# Nanobody substitutions at the surface of RusA

The target, crossover junction endodeoxyribonuclease RusA: MSDMSFFIPMKIPSKTFQAKKITTKNGKAILYKSKELQDIETDFISRLSKHKPAEPLIGAIGLSLSWIYEKDHIHKGQYYKTTKPDLDNLGKLFKDCMTICGFWKDDSQIVQTTEQKIYGDFEGVYVSYMRLESNQ

The starting nanobody: QVQLQESGGGLVQAGGSLRLSCKASGITFSNYEMTWYRQAPGKERELVALIFSDGYKITVDSVKGRFTISRDNVQNTVYLEMNNLKPEDTAVYYCNAKYLIPFGQYWGQGTQVTVSS

The two are predicted to dock like this:
């Protein structure tokens, strides 16, 4: 109950689009997982594992992810980050890692998400989740 | 029903200080992201500061070091402490509460802050 909201300080990866690469062998496309993806997954799992509930949550899950980027010298004071990476790519990998850590048994249980990319003073991801149905 | 009641605005001279308050009722306050916005005449509404339910804060560059957001989850109140006020801080300041799971948000009525030179 106590870790339903938490901040993970970290450098947000910029290369999640390259997490699975396509090459050809014998004229067929083959997907593979790069070392960069493996390292990102290991890092996410390490940072997430201390926040997992004692038992995987059952039923319908709501999840909020706020990706907070550190401002740089070319930042124009904007609150929302409107540049790459895409929210979909970031969130998919992170949710997979949350599932591996045991927050829930299957990410199909996630029925509602709120996700944003914003600027702040300390780079990282703010995570909040809960069960949405009282009779589950 | 949800109500957000802002207070603490007023007229102040440049260099002065004000503390804005926003008291919430009708919500489980500790579950909400609380944000202060402001809107000056002829300008778009802009975010000033936000605070997540666990106390993580974000403050925009234009007020960094001068404004501090905080929350009291016992009193269901979010604050904006404004120091070293400048005429460009003149605006209507709005309190906003967002419940990100499930998504929903509420607005206060706004409180006027006027900074004279």
């Amino acid at each position: 109950m106590s870790d339903m909201s938490f901040f993970i300080p970290m450098k947000i990866p910029s290369k999640t689009f390259q997490a699975k690469k396509i090459t050809t062998k014998n004229g067929k496309a083959i997907l593979y997982k790069s070392k960069e993806l493996q390292d990102i997954e290991t890092d996410f799992i390490s940072r997430l594992s201390k926040h997992k509930p004692a038992e995987p949550l059952i039923g319908a899950i709501g999840l909020s992810l706020s990706w907070i980027y550190e401002k740089d010298h070319i930042h124009k004071g904007q609150y929302y980050k409107t540049t790459k990476p895409d929210l979909d790519n970031l969130g998919k990998l992170f949710k997979d890692c949350m599932t591996i850590c045991g927050f829930w048994k299957d990410d199909s249980q996630i029925v509602q998400t709120t996700e944003q990319k914003i600027y702040g003073d300390f780079e990282g991801v703010y995570v909040s989740y809960m069960r949405l149905e009282s009779n589950q | 029903q949800v109500q957000l009641q802002e207070s603490g605005g007023g007229l102040v001279q440049a260099g002065g200080s004000l503390r804005l308050s926003c008291k919430a009722s009708g919500i489980t306050f500790s579950n909400y992201e609380m944000t202060w916005y402001r809107q000056a005449p002829g300008k778009e509404r802009e975010l000033v500061a936000l605070i997540f339910s666990d106390g993580y804060k974000i403050t925009v560059d234009s007020v960094k070091g001068r404004f501090t957001i905080s929350r009291d989850n016992v009193q269901n109140t979010v604050y904006l402490e404004m120091n070293n006020l400048k005429p460009e801080d003149t605006a209507v300041y709005y309190c906003n509460a967002k419940y990100l799971i499930p998504f929903g948000q509420y607005w206060g009525q706004g409180t006027q802050v006027t900074v004279s030179s």

The site lay across RusA's strands and adjoining loops. The binder's CDR2 covered target Ser66, Ile68 and Tyr126, CDR3 sat near target Gly62 and Met130, and the framework reached target Lys71, Tyr79 and Asp121. Numbering runs sequentially along each chain.

All structures and binding effects here came from computation, not experiment. Each design was compared with the parent, meaning the best design so far.

## CDR2 and CDR3 on the strands

The binder was first altered by F52Y, which loosened its predicted grip. Phe52 had packed against target Ser66 and Tyr126. Tyrosine adds only a hydroxyl, but the design could not be placed reliably, leaving the cause unclear.

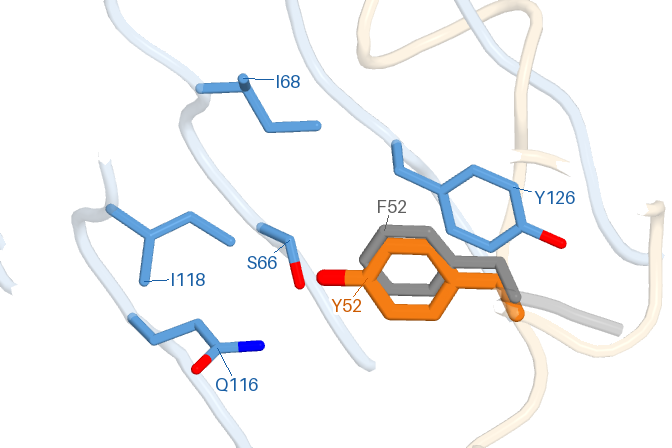
F52Y overlaid on the parent's pose near target Ser66 and Tyr126, with the old side chain gray, the new one orange and target residues blue. Dashes in these pictures mark polar contacts in a single prediction; the text follows the consensus of the predictions, so the two can differ.

With F52M, I58V and P102L, predicted affinity went down. The design gave up the ring at 52 and shortened Ile58, which had rested on target Ile68, Ile118 and Gly120. Pro102 had only grazed RusA. Poorer packing was plausible, though no dependable pose emerged.

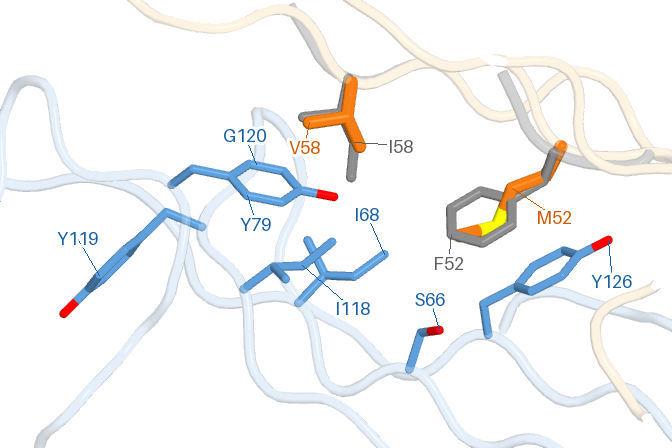
I58V and F52M near target Ser66, Ile68, Ile118 and Tyr126.

F52Q and I101V weakened predicted binding. Glutamine removed the aromatic ring, while valine trimmed a side chain lying across target Gly62, Leu63 and Met130. Either could have explained the uncertain placement.

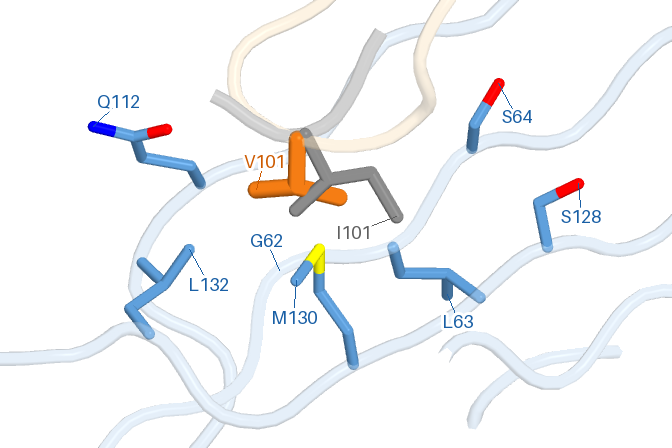
I101V near target Gly62, Leu63 and Met130.

Y32F, D54A and I101E tightened the predicted grip. Glu101 lay along target Met130, Leu132 and Glu133, hydrogen bonding to the Glu133 backbone, while binder Leu100 picked up target Gly62 and lost its bond to Thr114. Ala54 kept a backbone bond to target Tyr126 and added packing on Ser5. Position 32 made no steady contact either way. Credit could not be divided, and all three entered the new parent.

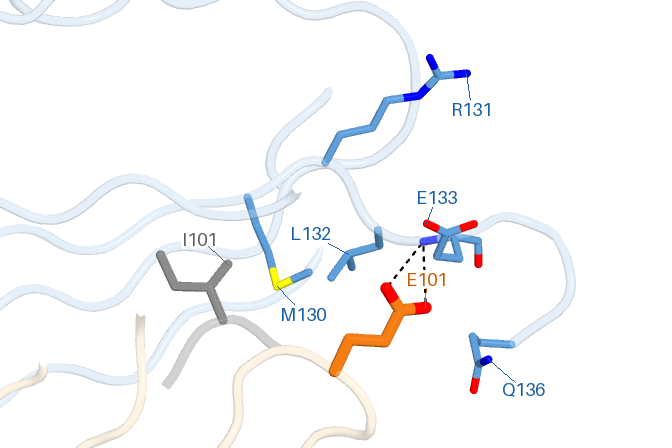
I101E near target Met130, Leu132 and Glu133, with the old binder overlaid on the new pose.

For L50N, F52V and Y56F, predicted affinity fell sharply, with no trustworthy pose. Leu50 had merely brushed target Tyr79. The likelier costs were losing the ring at 52 and the hydroxyl of Tyr56, which had bonded to the backbone of target Phe122.

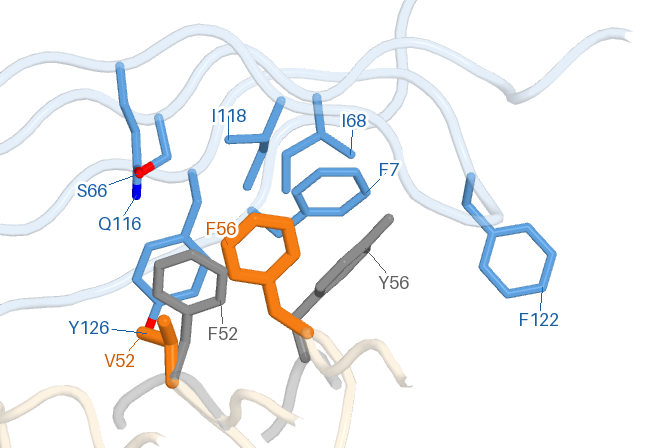
Y56F and F52V overlaid on the parent's pose near target Ser66, Phe122 and Tyr126.

F52Y together with S53D strengthened predicted binding, and both were carried forward. Tyr52 kept the ring's packing and added hydrogen bonds to target Ser66 and Gln116, polar groups well suited to a hydroxyl. Asp53 still bonded to target Ser5 and Tyr126. Since F52Y alone had hurt the starting design, its value seemed to depend on Asp53, the earlier substitutions, or both.

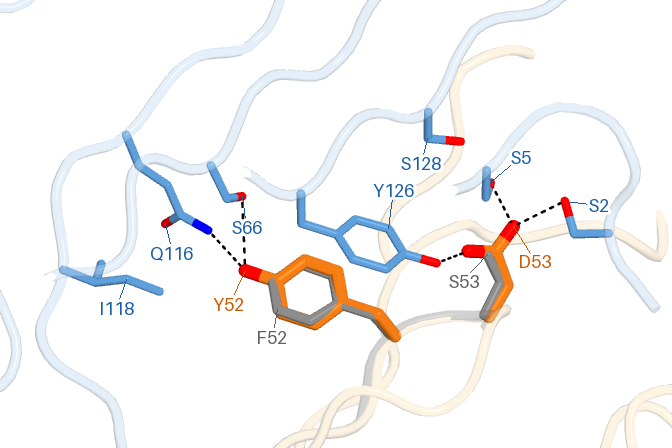
F52Y and S53D near target Ser5, Ser66, Gln116 and Tyr126.

## The CDR3 tip and the length of CDR2

L100D, E101T and F103Y greatly loosened the predicted grip and left the pose unresolved. Leu100 had packed on target Gly62, Leu63, Tyr129 and Met130, where a carboxylate would probably be costly to bury. Glu101's bonds to target Glu133 and Ser134 were also at stake, as was Phe103's packing on Gln112 and Thr114.

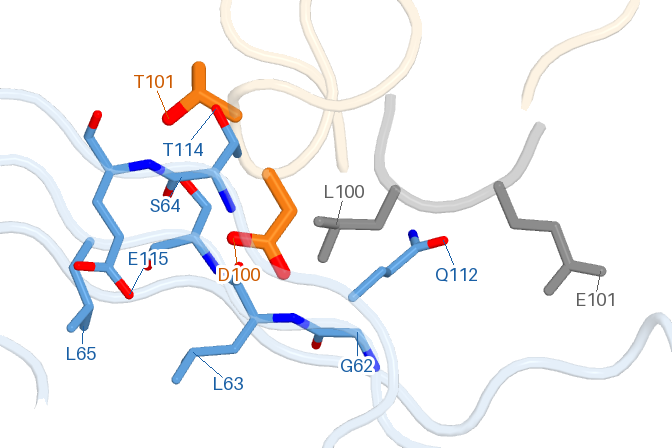
L100D and E101T overlaid on the parent's pose near target Gly62, Leu63 and Gln112.

With I58T alone, predicted affinity dropped steeply. Ile58 had packed on target Ile118 and Gly120. Threonine is also branched, but smaller and polar, so it presumably covered this nonpolar patch poorly.

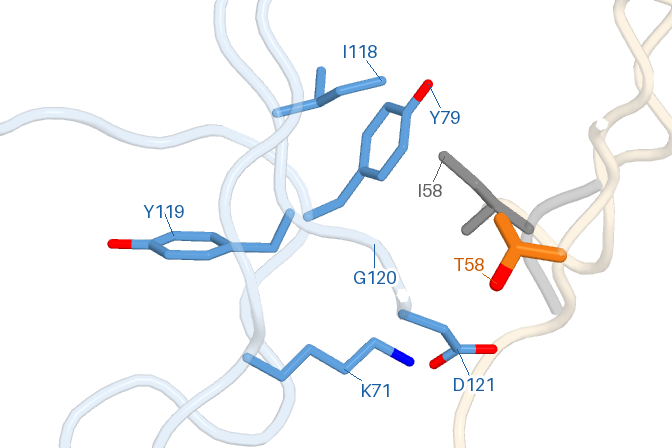
I58T overlaid on the parent's pose near target Ile118 and Gly120.

Y52K severely weakened predicted binding. Tyr52 had combined packing on target Tyr126 with hydrogen bonds to Ser66 and Gln116. Lysine can donate hydrogen bonds too, but a flexible, charged chain was probably a poor replacement for a flat ring.

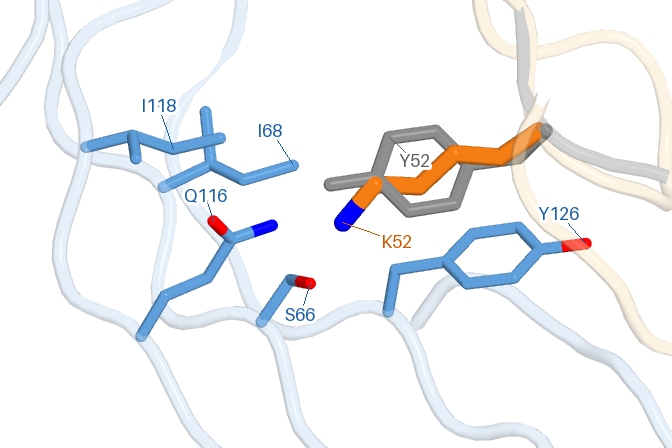
Y52K overlaid on the parent's pose near target Ser66, Gln116 and Tyr126.

The binder was next altered by E101I, which loosened its predicted grip considerably. Restoring the starting residue removed the carboxylate that could bond to target Ser134 and the nearby backbone. This suggested that Glu101 itself mattered in this parent, although the variant had no reliable pose.

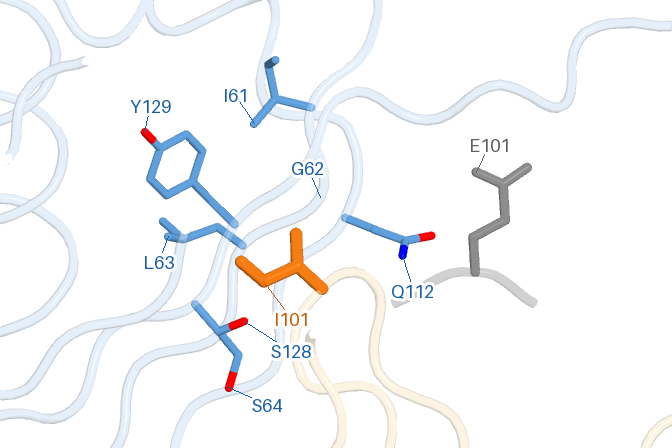
E101I overlaid on the parent's pose near target Gly62, Leu63 and Ser128.

Under L100R, predicted affinity was far lower. Leucine had fitted against target Leu63, Tyr129 and Met130. Arginine's length and charge probably suited that largely nonpolar spot badly.

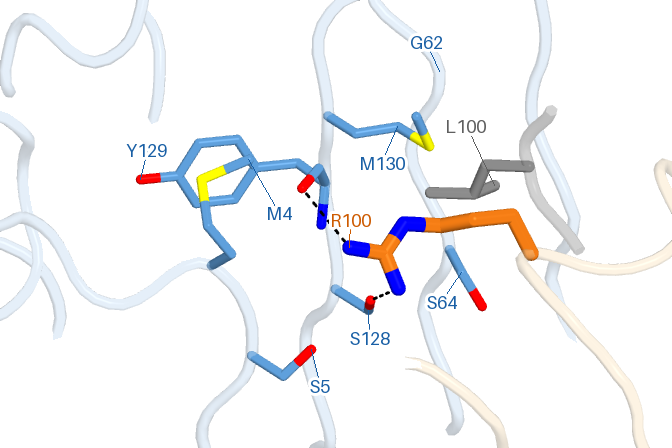
L100R near target Gly62, Tyr129 and Met130.

Y56F and L100V greatly weakened predicted binding. Phenylalanine could still offer a ring to target Phe7 and Ile68, but no hydroxyl to the Phe122 backbone. Valine shortened the reach toward target Met130. With no settled pose, neither could be singled out.

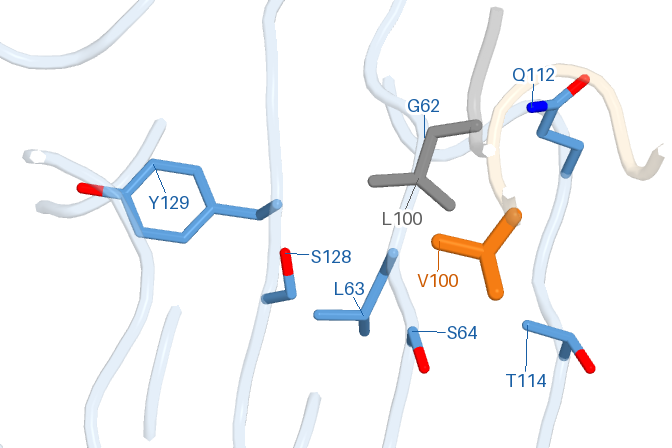
L100V overlaid on the parent's pose near target Gly62, Leu63 and Tyr129.

T59D loosened the predicted grip sharply. Thr59 had bonded to target Lys71 through its backbone, which aspartate could also do, so the contacts did not explain the result. A nearby lysine was no guarantee that an acid would help.

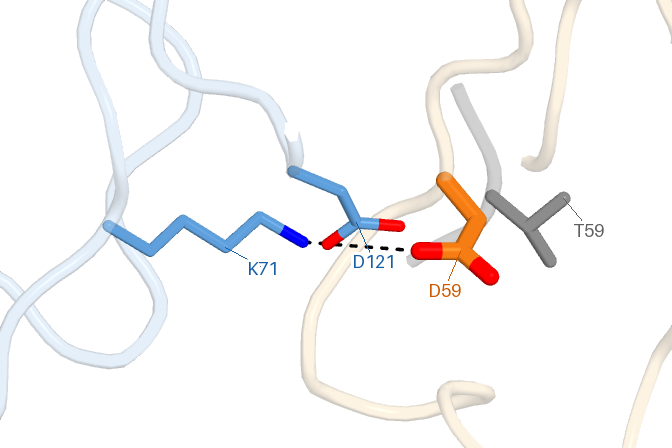
T59D near target Lys71 and Asp121.

## Around Tyr126 and Thr114

With A54V, predicted affinity went up, and Val54 joined the parent. It packed on target Ser5 and Tyr126, as alanine had, but lost the backbone bond to Tyr126. Binder Phe32 now packed on and bonded to Tyr126, and Leu100 reached target Ser128, while Glu33 lost its bond to target Gln116 and Tyr56 left Tyr126. The extra bulk may have reseated the loops favorably.

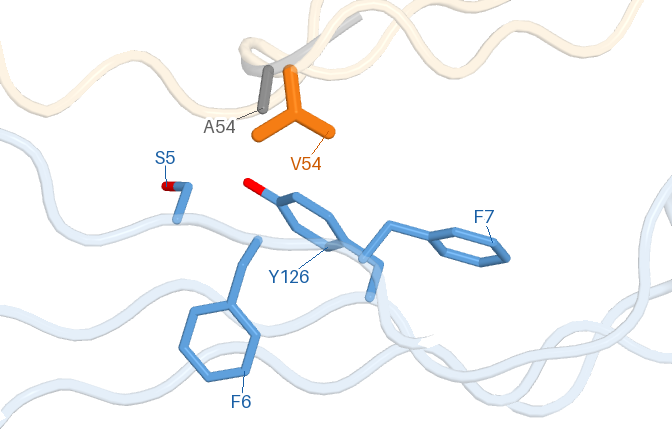
A54V near target Ser5 and Tyr126.

D53N, I58S and F103T markedly weakened predicted binding, leaving no credible pose. Asparagine neutralized the group bonded to target Ser5 and Tyr126, and threonine removed a ring from target Gln112. Serine at 58 resembled the earlier threonine in offering little to target Ile118.

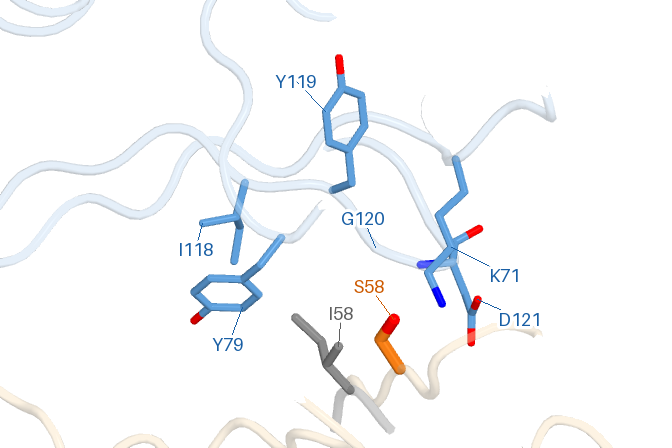
I58S near target Ile118 and Gly120.

N31P, K98R and Y99F tightened the predicted grip, and all three were kept. None of the old residues had steadily contacted RusA. Arg98, with its greater reach, now hydrogen bonded to target Thr114. That was the visible gain, but Pro31 and Phe99, still without steady contacts, might have helped by shaping their loops.

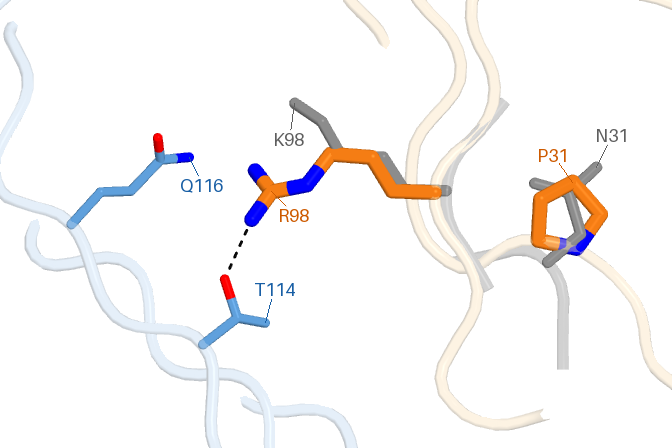
K98R and N31P with target Thr114 and Gln116.

For L50I, Y56D and T59I, predicted affinity fell a long way. Leu50 had packed on target Tyr79, and Thr59 had bonded to Lys71. Y56D was the most drastic substitution, removing the ring from target Phe7, Ile68 and Phe122 and putting an acid near Asp121, but its share of the loss was not isolated.

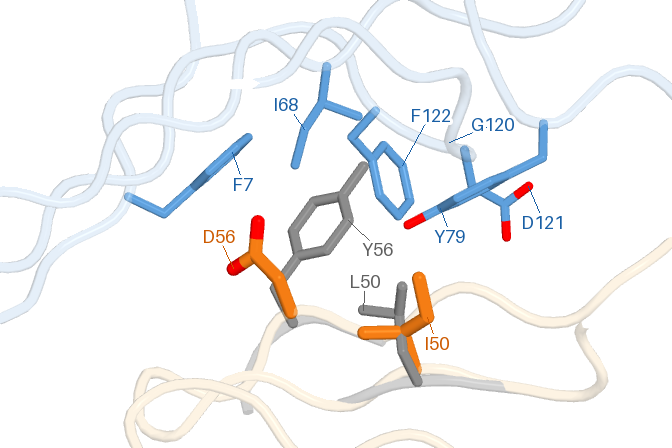
Y56D and L50I overlaid on the parent's pose near target Phe7, Ile68, Tyr79 and Phe122.

F32Y, D53S and E101T greatly weakened predicted binding. Phe32 by now packed on target Ser64, Thr114 and Tyr126, perhaps leaving little room for a hydroxyl. Ser53 gave up a charge, and Thr101 was probably too short for glutamate's bonds to target Glu133 and Ser134. No firm pose separated these possibilities.

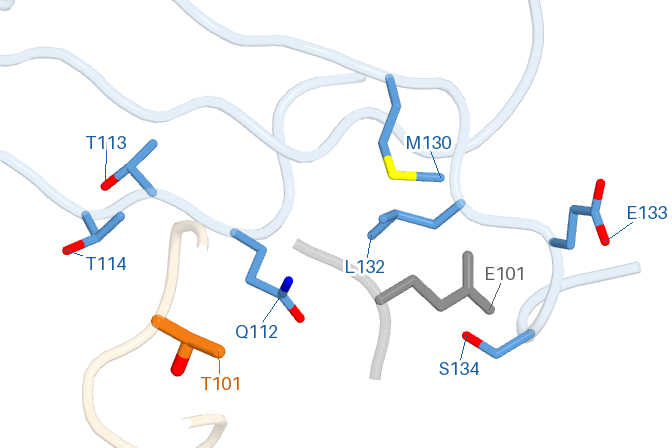
E101T overlaid on the parent's pose near target Met130, Glu133 and Ser134.

## The whole interface

The best design carried N31P, Y32F, F52Y, S53D, A54V (originally Asp54), K98R, Y99F and I101E. It was predicted to bind far better than the start, with a confidently modelled interface.

Its sequence: QVQLQESGGGLVQAGGSLRLSCKASGITFSPFEMTWYRQAPGKERELVALIYDVGYKITVDSVKGRFTISRDNVQNTVYLEMNNLKPEDTAVYYCNARFLEPFGQYWGQGTQVTVSS

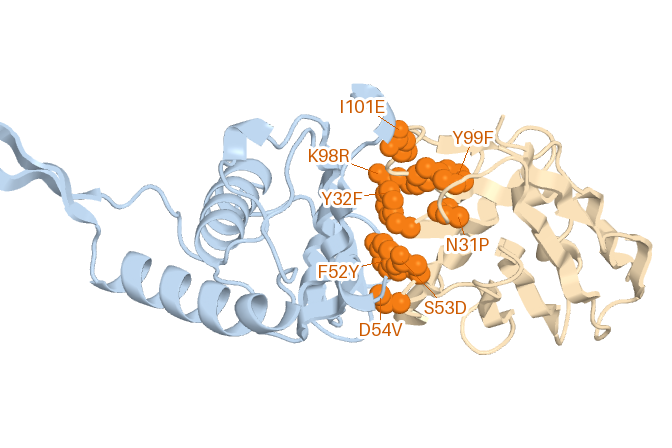
The final complex, with the target pale blue, the binder pale orange and side chains that differ from the start as orange spheres.

In CDR2, the predictions favored Tyr52, paired with Asp53, for packing on target Tyr126 and hydrogen bonding to the polar residues around it. They also favored a compact hydrophobe at 54, Tyr56 for both its ring and its hydroxyl at target Phe122, and isoleucine at 58 over target Ile118. Binder Thr59, Asp61 and Lys64 held the charged edge at target Lys71 and Asp121.

In CDR3, they favored leucine at 100 against target Leu63 and Met130, and glutamate at 101 reaching the backbone of target Glu133 and Ser134. Arg98, Phe103 and CDR1's Phe32 all met target Thr114, though none was tested alone.

The clearest things to avoid, on these predictions, were lysine at 52, threonine at 58, aspartate at 59, arginine at 100 and a return to isoleucine at 101. Every design lacking a ring at 52 or tyrosine at 56 also fared worse, though most carried other substitutions.